Target, a bacterial Cu-Zn superoxide dismutase: MKGLPLIVLGVLLGGCATMQAGSPQATADLKNAKGEAVGTVGLWEDANGVRIAAHVRGILAGRHGFHIHAVGKCDPPDFMTAAGHYNPGGKKHGLRSPDGPHAGDLPNLEVGADGTGGLEYVTKLVTLGPGPTSLFDGDGSALVIHANLDDDVTDPTGNSGGRIACGVITRAAAAPRSY

Starting binder, a 69-residue minibinder: QEEERREEEEERRRFQELLREKLRELFSERLSREDLERLMRAAEENGPTEDGLERFYEVYRAVRRAARR

The two are predicted to dock like this:
């Protein structure tokens, strides 16, 4: 009497598919100027580009500029060490600019009244693999949340203001986290 | 107001130290006189605002790329 091959098979198939589909290839842990954790970001690359999923907390309600910066350093309190926006193509700022965007330009983060929010977005302007737009060049890269909304048109920053949180983009080890 | 002014002074000090570090990184490269002058002008013309940082880094990146060709 034995017979649990169907149950075992179903569990294995479900577990494998779920784990494989959810594991990011790169992550960033966002911290504010005080070093407090304020969010997580997962990055997945496939043939359609790089999908970026950010979940944040403890951020002032509203819309916030959110960009990939050109250096993988996040020295508090102002995160100037992340350098400028990731821009290997030498273009102007702005997702809606005719002379843009920077490769690192992203839509604004949306943060609700409870201080939580996020973004999910697919970009073809960067890669996690090697190449001229790789986020893992010799300088690395970082994600930065800005104080104000990005107007998506005004060079060089969309008037997004100072840097309120930063996280270095690193290659992920497999981890069971929500993204 | 006093805390805000002190924050601005500290921010300016960190910006000046960052500029000094970036200039030092490029001194090991062979910069043309023109590129050095361009970089120095960018350092003088831009402050620690977000726009100022971005404009400085645009010049810094261009000068570094030219030095490494």

The site is mostly loops, with the target's Met80 in a helix and His146 in a strand. The binder's helix 1 lies against target Pro77, Asp78 and Met80. Its helix 3 meets Met80, Ala83 to His85, Pro156 and Thr157, and forms salt bridges with target Asp139 and Arg163.

None of these binders has been made or tested; all structures and binding effects are predictions.

## Mutant 1

Q: If the binder's Glu11 to Ile mutant were built, would it outbind the starting design?

A: Probably not; they would be about even. Glu11, in helix 1, only grazes the target's Asp78 and Met80, and Ile just grazes Met80. Removing a negative charge near Asp78 seems to matter little. The start remains the best design so far.

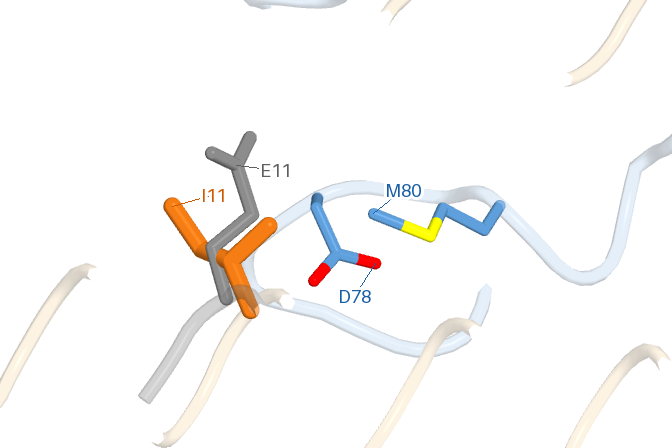
Glu11 to Ile beside Asp78 and Met80, with the old side chain gray, the new one orange and target residues blue. These views use one predicted model apiece and draw its polar contacts as dashes; the text goes by what most predictions agree on, which may be fewer bonds.

## Mutant 2

Q: How would binding shift with Glu11 to Ile, Arg14 to Leu and Glu54 to Leu?

A: It would likely weaken sharply, and no reliable bound structure emerges. Leucine can reproduce neither Arg14's salt bridge to target Asp78 nor the hydrogen bond from Glu54, in helix 3, to the target's His85 backbone. Ile11 was harmless alone, so suspicion falls on the two leucines.

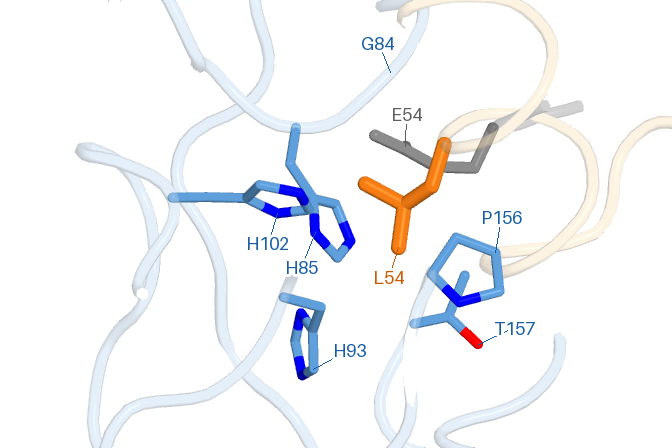
Glu54 to Leu, laid onto the earlier design's pose, near target Gly84, His85, Pro156 and Thr157.

## Mutant 3

Q: Do Phe15 to Ile, Asp51 to Asn and Arg55 to Met add up to an affinity gain?

A: No, predicted affinity falls steeply, and the binder's placement becomes uncertain. Originally Phe15 rests on target Met80, Asp51 hydrogen-bonds to Thr157, and both Asp51 and Arg55 touch Pro156. Losing an aromatic ring or either charge could be responsible.

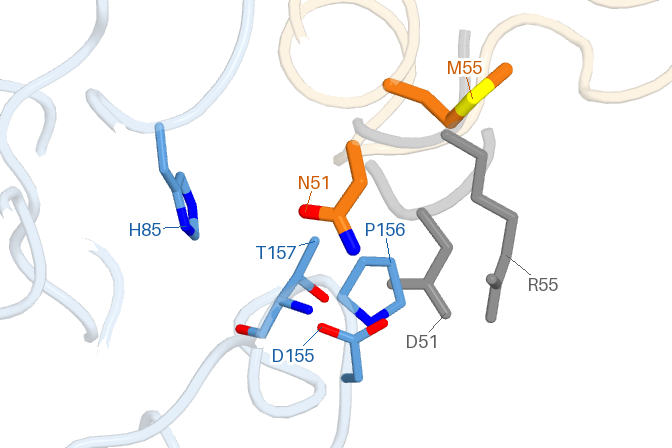
Asp51 to Asn and Arg55 to Met, laid onto the earlier design's pose, near target Pro156 and Thr157.

## Mutant 4

Q: Do Glu54 to Arg, Tyr57 to Gln and Arg61 to Leu strengthen the binder's hold?

A: No, modelled binding is much weaker, with no dependable docking. All three sit in helix 3. Arginine cannot accept a hydrogen bond as Glu54 can, and glutamine lacks the ring that Tyr57 lays over target Ala83 and Gly84. Arg61 only brushed target Asn87 and Gly90, making it a less likely culprit.

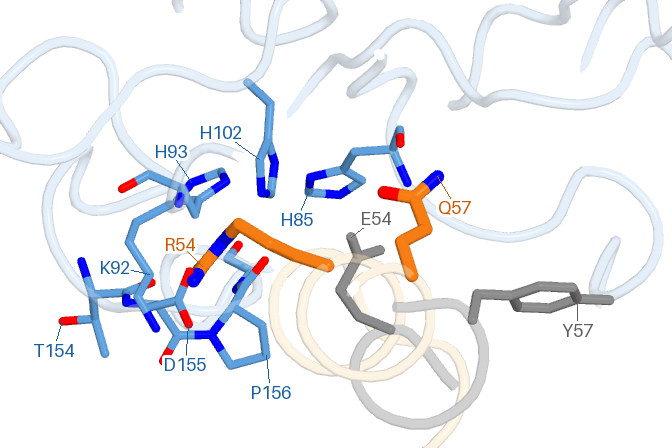
Glu54 to Arg and Tyr57 to Gln, laid onto the earlier design's pose, near target His85, His102 and Pro156.

## Mutant 5

Q: Is combining Phe15 to Met, Leu18 to Phe and Tyr57 to His bad news for binding?

A: Yes, predicted binding suffers badly. Yet Met15 and Phe18 still meet target Met80, Phe18 adds Thr81, and His57 stays over Ala83 and Gly84. The binder's Arg14 does stop nestling against Asp78, but these contacts hardly explain so large a drop.

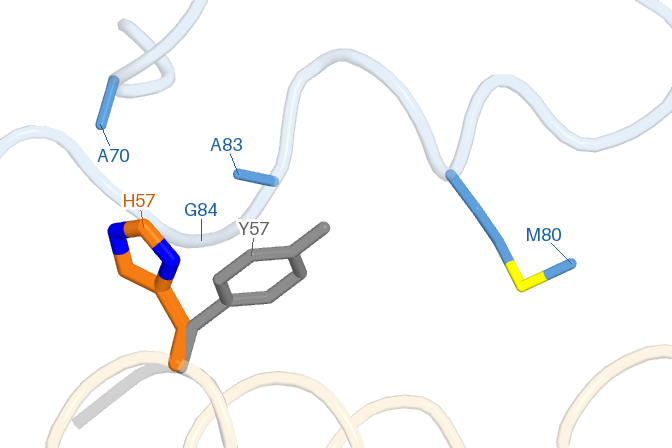
Tyr57 to His near target Ala70, Met80, Ala83 and Gly84.

## Mutant 6

Q: Would a binder with Leu18 to Val beat the best design so far?

A: Probably not; expect a tie. Valine keeps this helix 1 position against target Met80 and also touches Thr81, so a smaller hydrophobic side chain apparently suffices. Arg14 again loses its close fit with target Asp78, which suggests that this loss alone costs little.

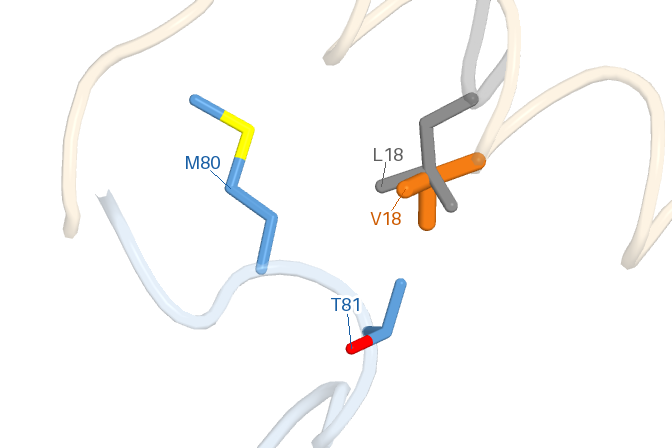
Leu18 to Val beside target Met80 and Thr81.

## Mutant 7

Q: What would Glu50 to Tyr, Tyr57 to Trp and Arg65 to Gln do to binding?

A: They would likely weaken it. Glu50 lay against target His146, Thr157 and Gly161 and formed a salt bridge with Arg163; Tyr50 touches only Gly161 and Gly162. Trp57 extends to target Ala70 and Val71, and Gln65 hydrogen-bonds to the Pro88 backbone, which Arg65 only skimmed. The lost charge pair plausibly outweighs these additions.

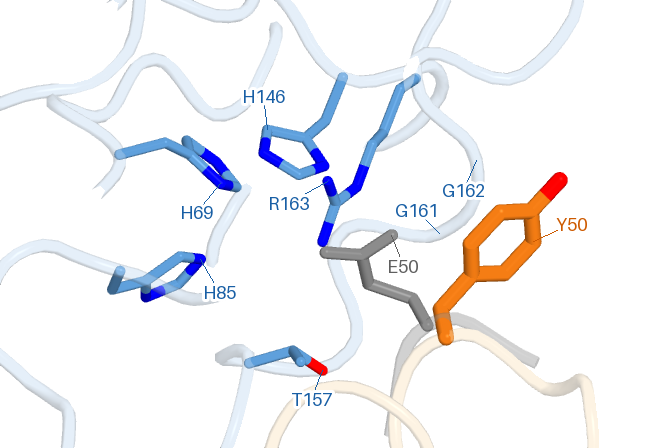
Glu50 to Tyr near target His146, Thr157, Gly161, Gly162 and Arg163.

## Mutant 8

Q: Is affinity gained with Glu21 to Asp, Pro48 to Glu and Tyr57 to Leu?

A: No, computed affinity drops a long way, and the complex cannot be modelled with confidence. Glu21 was only just in reach of target Lys73, as was Pro48 of Met80. Leucine may cover target Ala83 and Gly84 less well than Tyr57's flat ring, or losing proline may loosen the binder loop before helix 3.

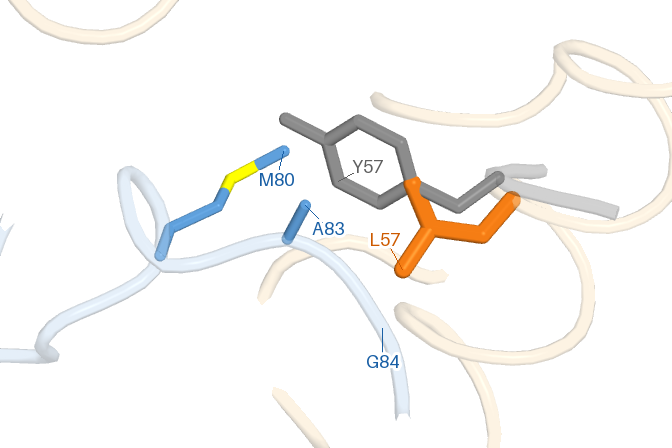
Tyr57 to Leu near target Met80, Ala83 and Gly84.

## Mutant 9

Q: Does the binder grip more tightly with Glu11 to Arg, Glu50 to Asp and Glu54 to Gln?

A: Yes, predicted binding strengthens, and this becomes the best design so far. Arg11 now rests on target Met80. The shorter Asp50 keeps the Arg163 salt bridge and adds a hydrogen bond to His146. Gln54 keeps the bond to the His85 backbone and reaches His102.

Elsewhere, the binder's Glu58 hydrogen-bonds to target Asn87 and no longer sits near the like-charged Asp155, though Arg14 fits less closely against Asp78. Shedding negative charge near the target's aspartates may help, but no single mutation can be credited.

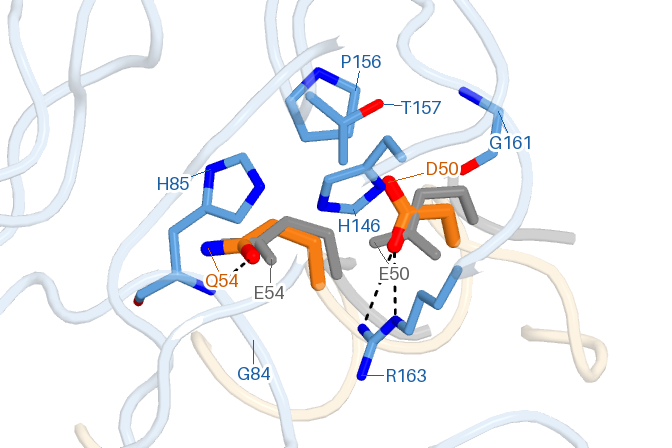
Glu50 to Asp and Glu54 to Gln near target His85, His146, Thr157 and Arg163.

## Mutant 10

Q: Building on that design, does Leu18 to Asn spell trouble?

A: Yes, binding is expected to suffer. Asn18 still touches target Met80, but a polar amide is presumably a poorer partner for methionine than leucine or valine is. Leu18 stays.

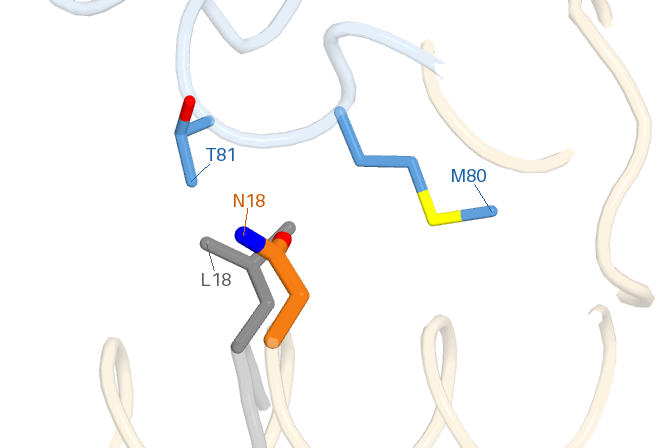
Leu18 to Asn beside target Met80 and Thr81.

## Mutant 11

Q: Would a mutant carrying Arg11 to Ala, Phe15 to Trp and Leu18 to Thr outbind the best design so far?

A: Probably not; it would fall far short. All three positions rested on target Met80, and Ala11 and Thr18 now scarcely reach it. Trp15 keeps contact and Arg14 settles back against target Asp78, but that apparently cannot offset the thinner cover over Met80.

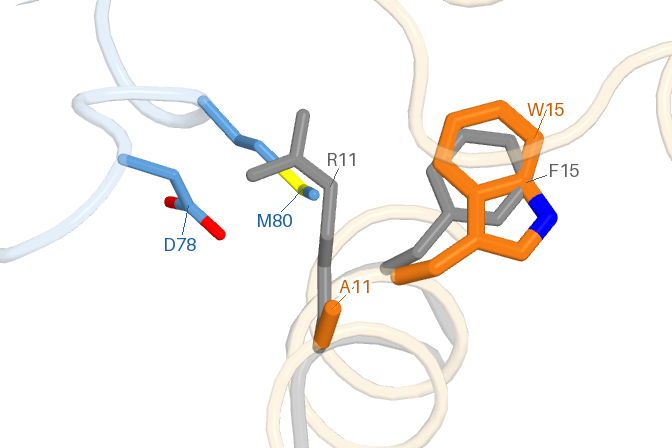
Arg11 to Ala and Phe15 to Trp near target Asp78 and Met80.

## Mutant 12

Q: How would binding respond to Glu2 to Ser?

A: It would probably not shift. Neither side chain, at the start of helix 1, makes lasting contact with the target. Glu2 is kept.

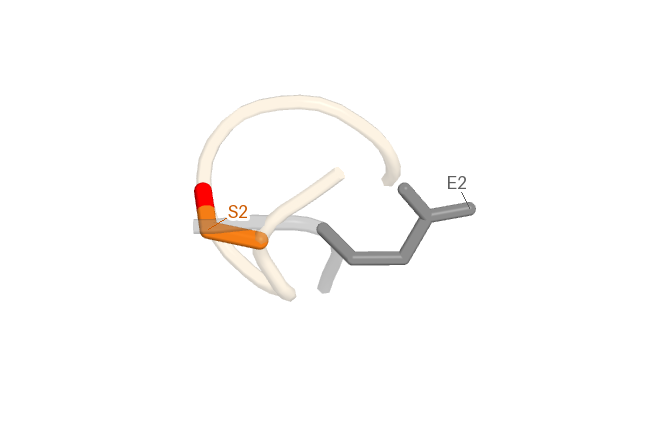
Glu2 to Ser, with no target residue close enough to be drawn.

## Mutant 13

Q: Do Leu18 to Lys, Leu53 to Ala and Gln54 to Met raise affinity?

A: No, predicted affinity is far lower, and no trustworthy binding position is found. Leu18 and Leu53 both lay against target Met80; one now carries a charge and the other is cut short, which probably disrupts that hydrophobic cluster. Met54 also lacks the amide that bonded to target His85.

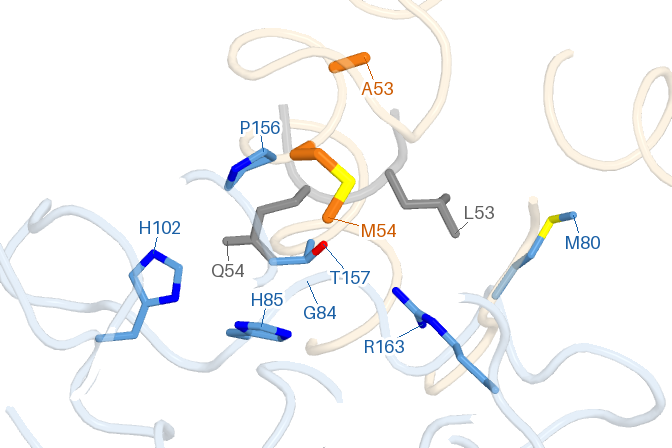
Gln54 to Met and Leu53 to Ala, laid onto the earlier design's pose, near target Met80, His85 and Pro156.

## Mutant 14

Q: Do Asn46 to Thr, Leu53 to Ile and Gln54 to Glu tighten the hold?

A: No, modelled binding gets weaker. Loop position 46 has no stable target contact either way. Ile53 keeps target Met80 and adds Ala83 and Arg163, while Glu54 keeps the His85 bond but loses His102. The restored negative charge may be unwelcome, though the contacts do not settle the cause.

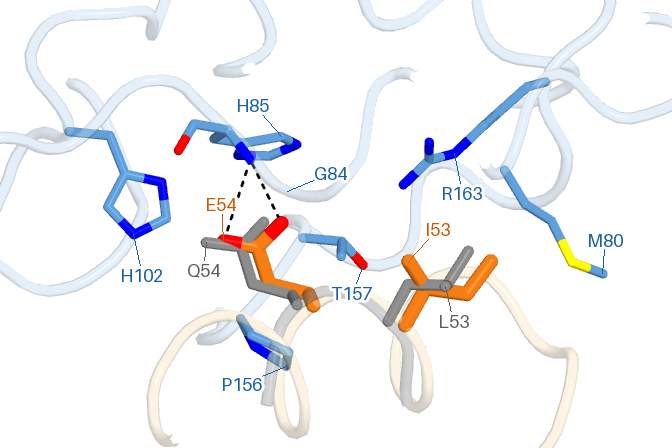
Gln54 to Glu and Leu53 to Ile near target Met80, His85, His102 and Arg163.

## Mutant 15

Q: Is Gln54 to Val bad news for binding?

A: No, the prediction is about neutral, and Gln54 stays. Valine gives up target Gly84, His102 and the backbone hydrogen bond but still touches His85, Pro156 and Thr157, while the binder's Leu53 reaches Arg163. That bond therefore seems dispensable, and its loss alone is unlikely to explain the earlier drops involving position 54.

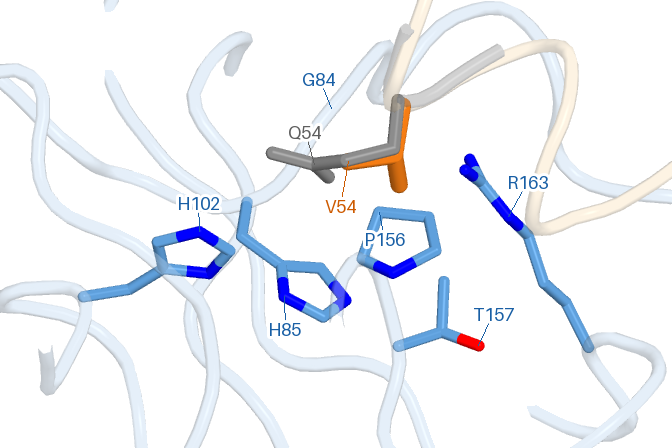
Gln54 to Val near target Gly84, His85, His102, Pro156 and Thr157.

## Mutant 16

Q: If Leu53 to Val were built, would it beat the best design so far?

A: Most likely, yes, and it is carried forward. Valine keeps target Met80 and adds Ala83. Isoleucine also reached Ala83, in a mutant that fared worse, so valine's compactness may matter too, perhaps letting helix 3 sit more snugly.

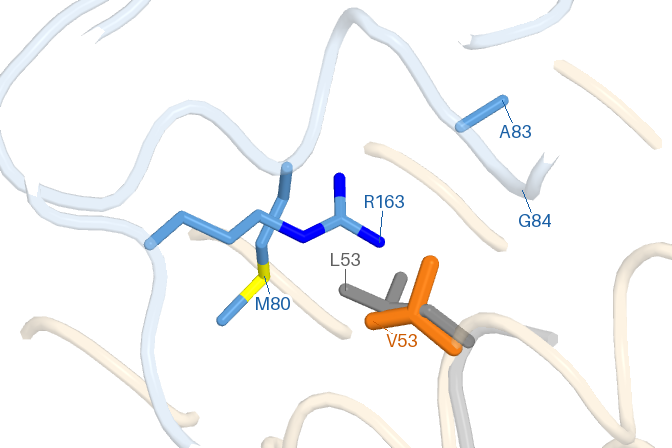
Leu53 to Val near target Met80, Ala83, Gly84 and Arg163.

## What the target wants

The best design overall is mutant 16: QEEERREEEERRRRFQELLREKLRELFSERLSREDLERLMRAAEENGPTDDGVQRFYEVYRAVRRAARR

It carries Glu11 to Arg, Glu50 to Asp, Leu53 to Val and Glu54 to Gln. Its interface is confidently modelled, and it is predicted to bind far better than the start.

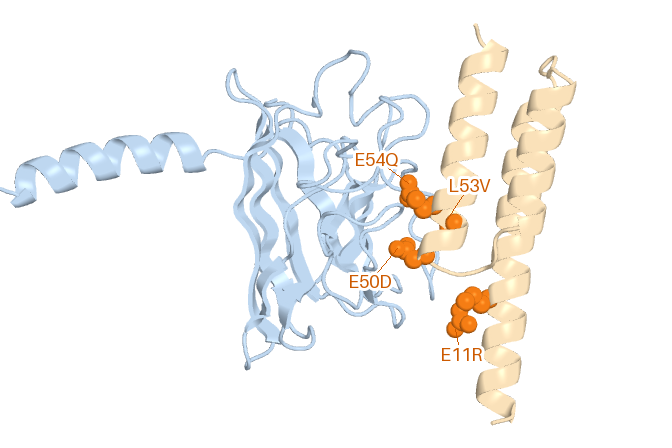
The whole final complex, with the target pale blue, the binder pale orange and side chains that differ from the start as orange spheres.

The predictions favor surrounding target Met80 with nonpolar side chains: Phe15, Leu or Val at 18, and a compact Val53, with Arg11 alongside. They favor an acid at binder position 50, where Asp engages target His146 and Arg163, and Gln or Val at 54, against His85, Pro156 and Thr157.

The favored design also keeps Tyr57 over target Ala83 and Gly84, Asp51 bonded to Thr157, and Arg55 against Pro156. Every replacement of these fared worse, though always alongside other mutations. Around the edge, the binder's Arg14, Glu21 and Arg64 pair with target Asp78, Lys73 and Asp139, while Glu58, Arg61 and Arg65 hydrogen-bond to the Asn87–Pro88 loop.

The clearest thing to avoid is a polar side chain at binder position 18. Less certainly, the predictions also discourage thinning the cover over Met80, removing the charge at 14 or 50, and replacing Tyr57.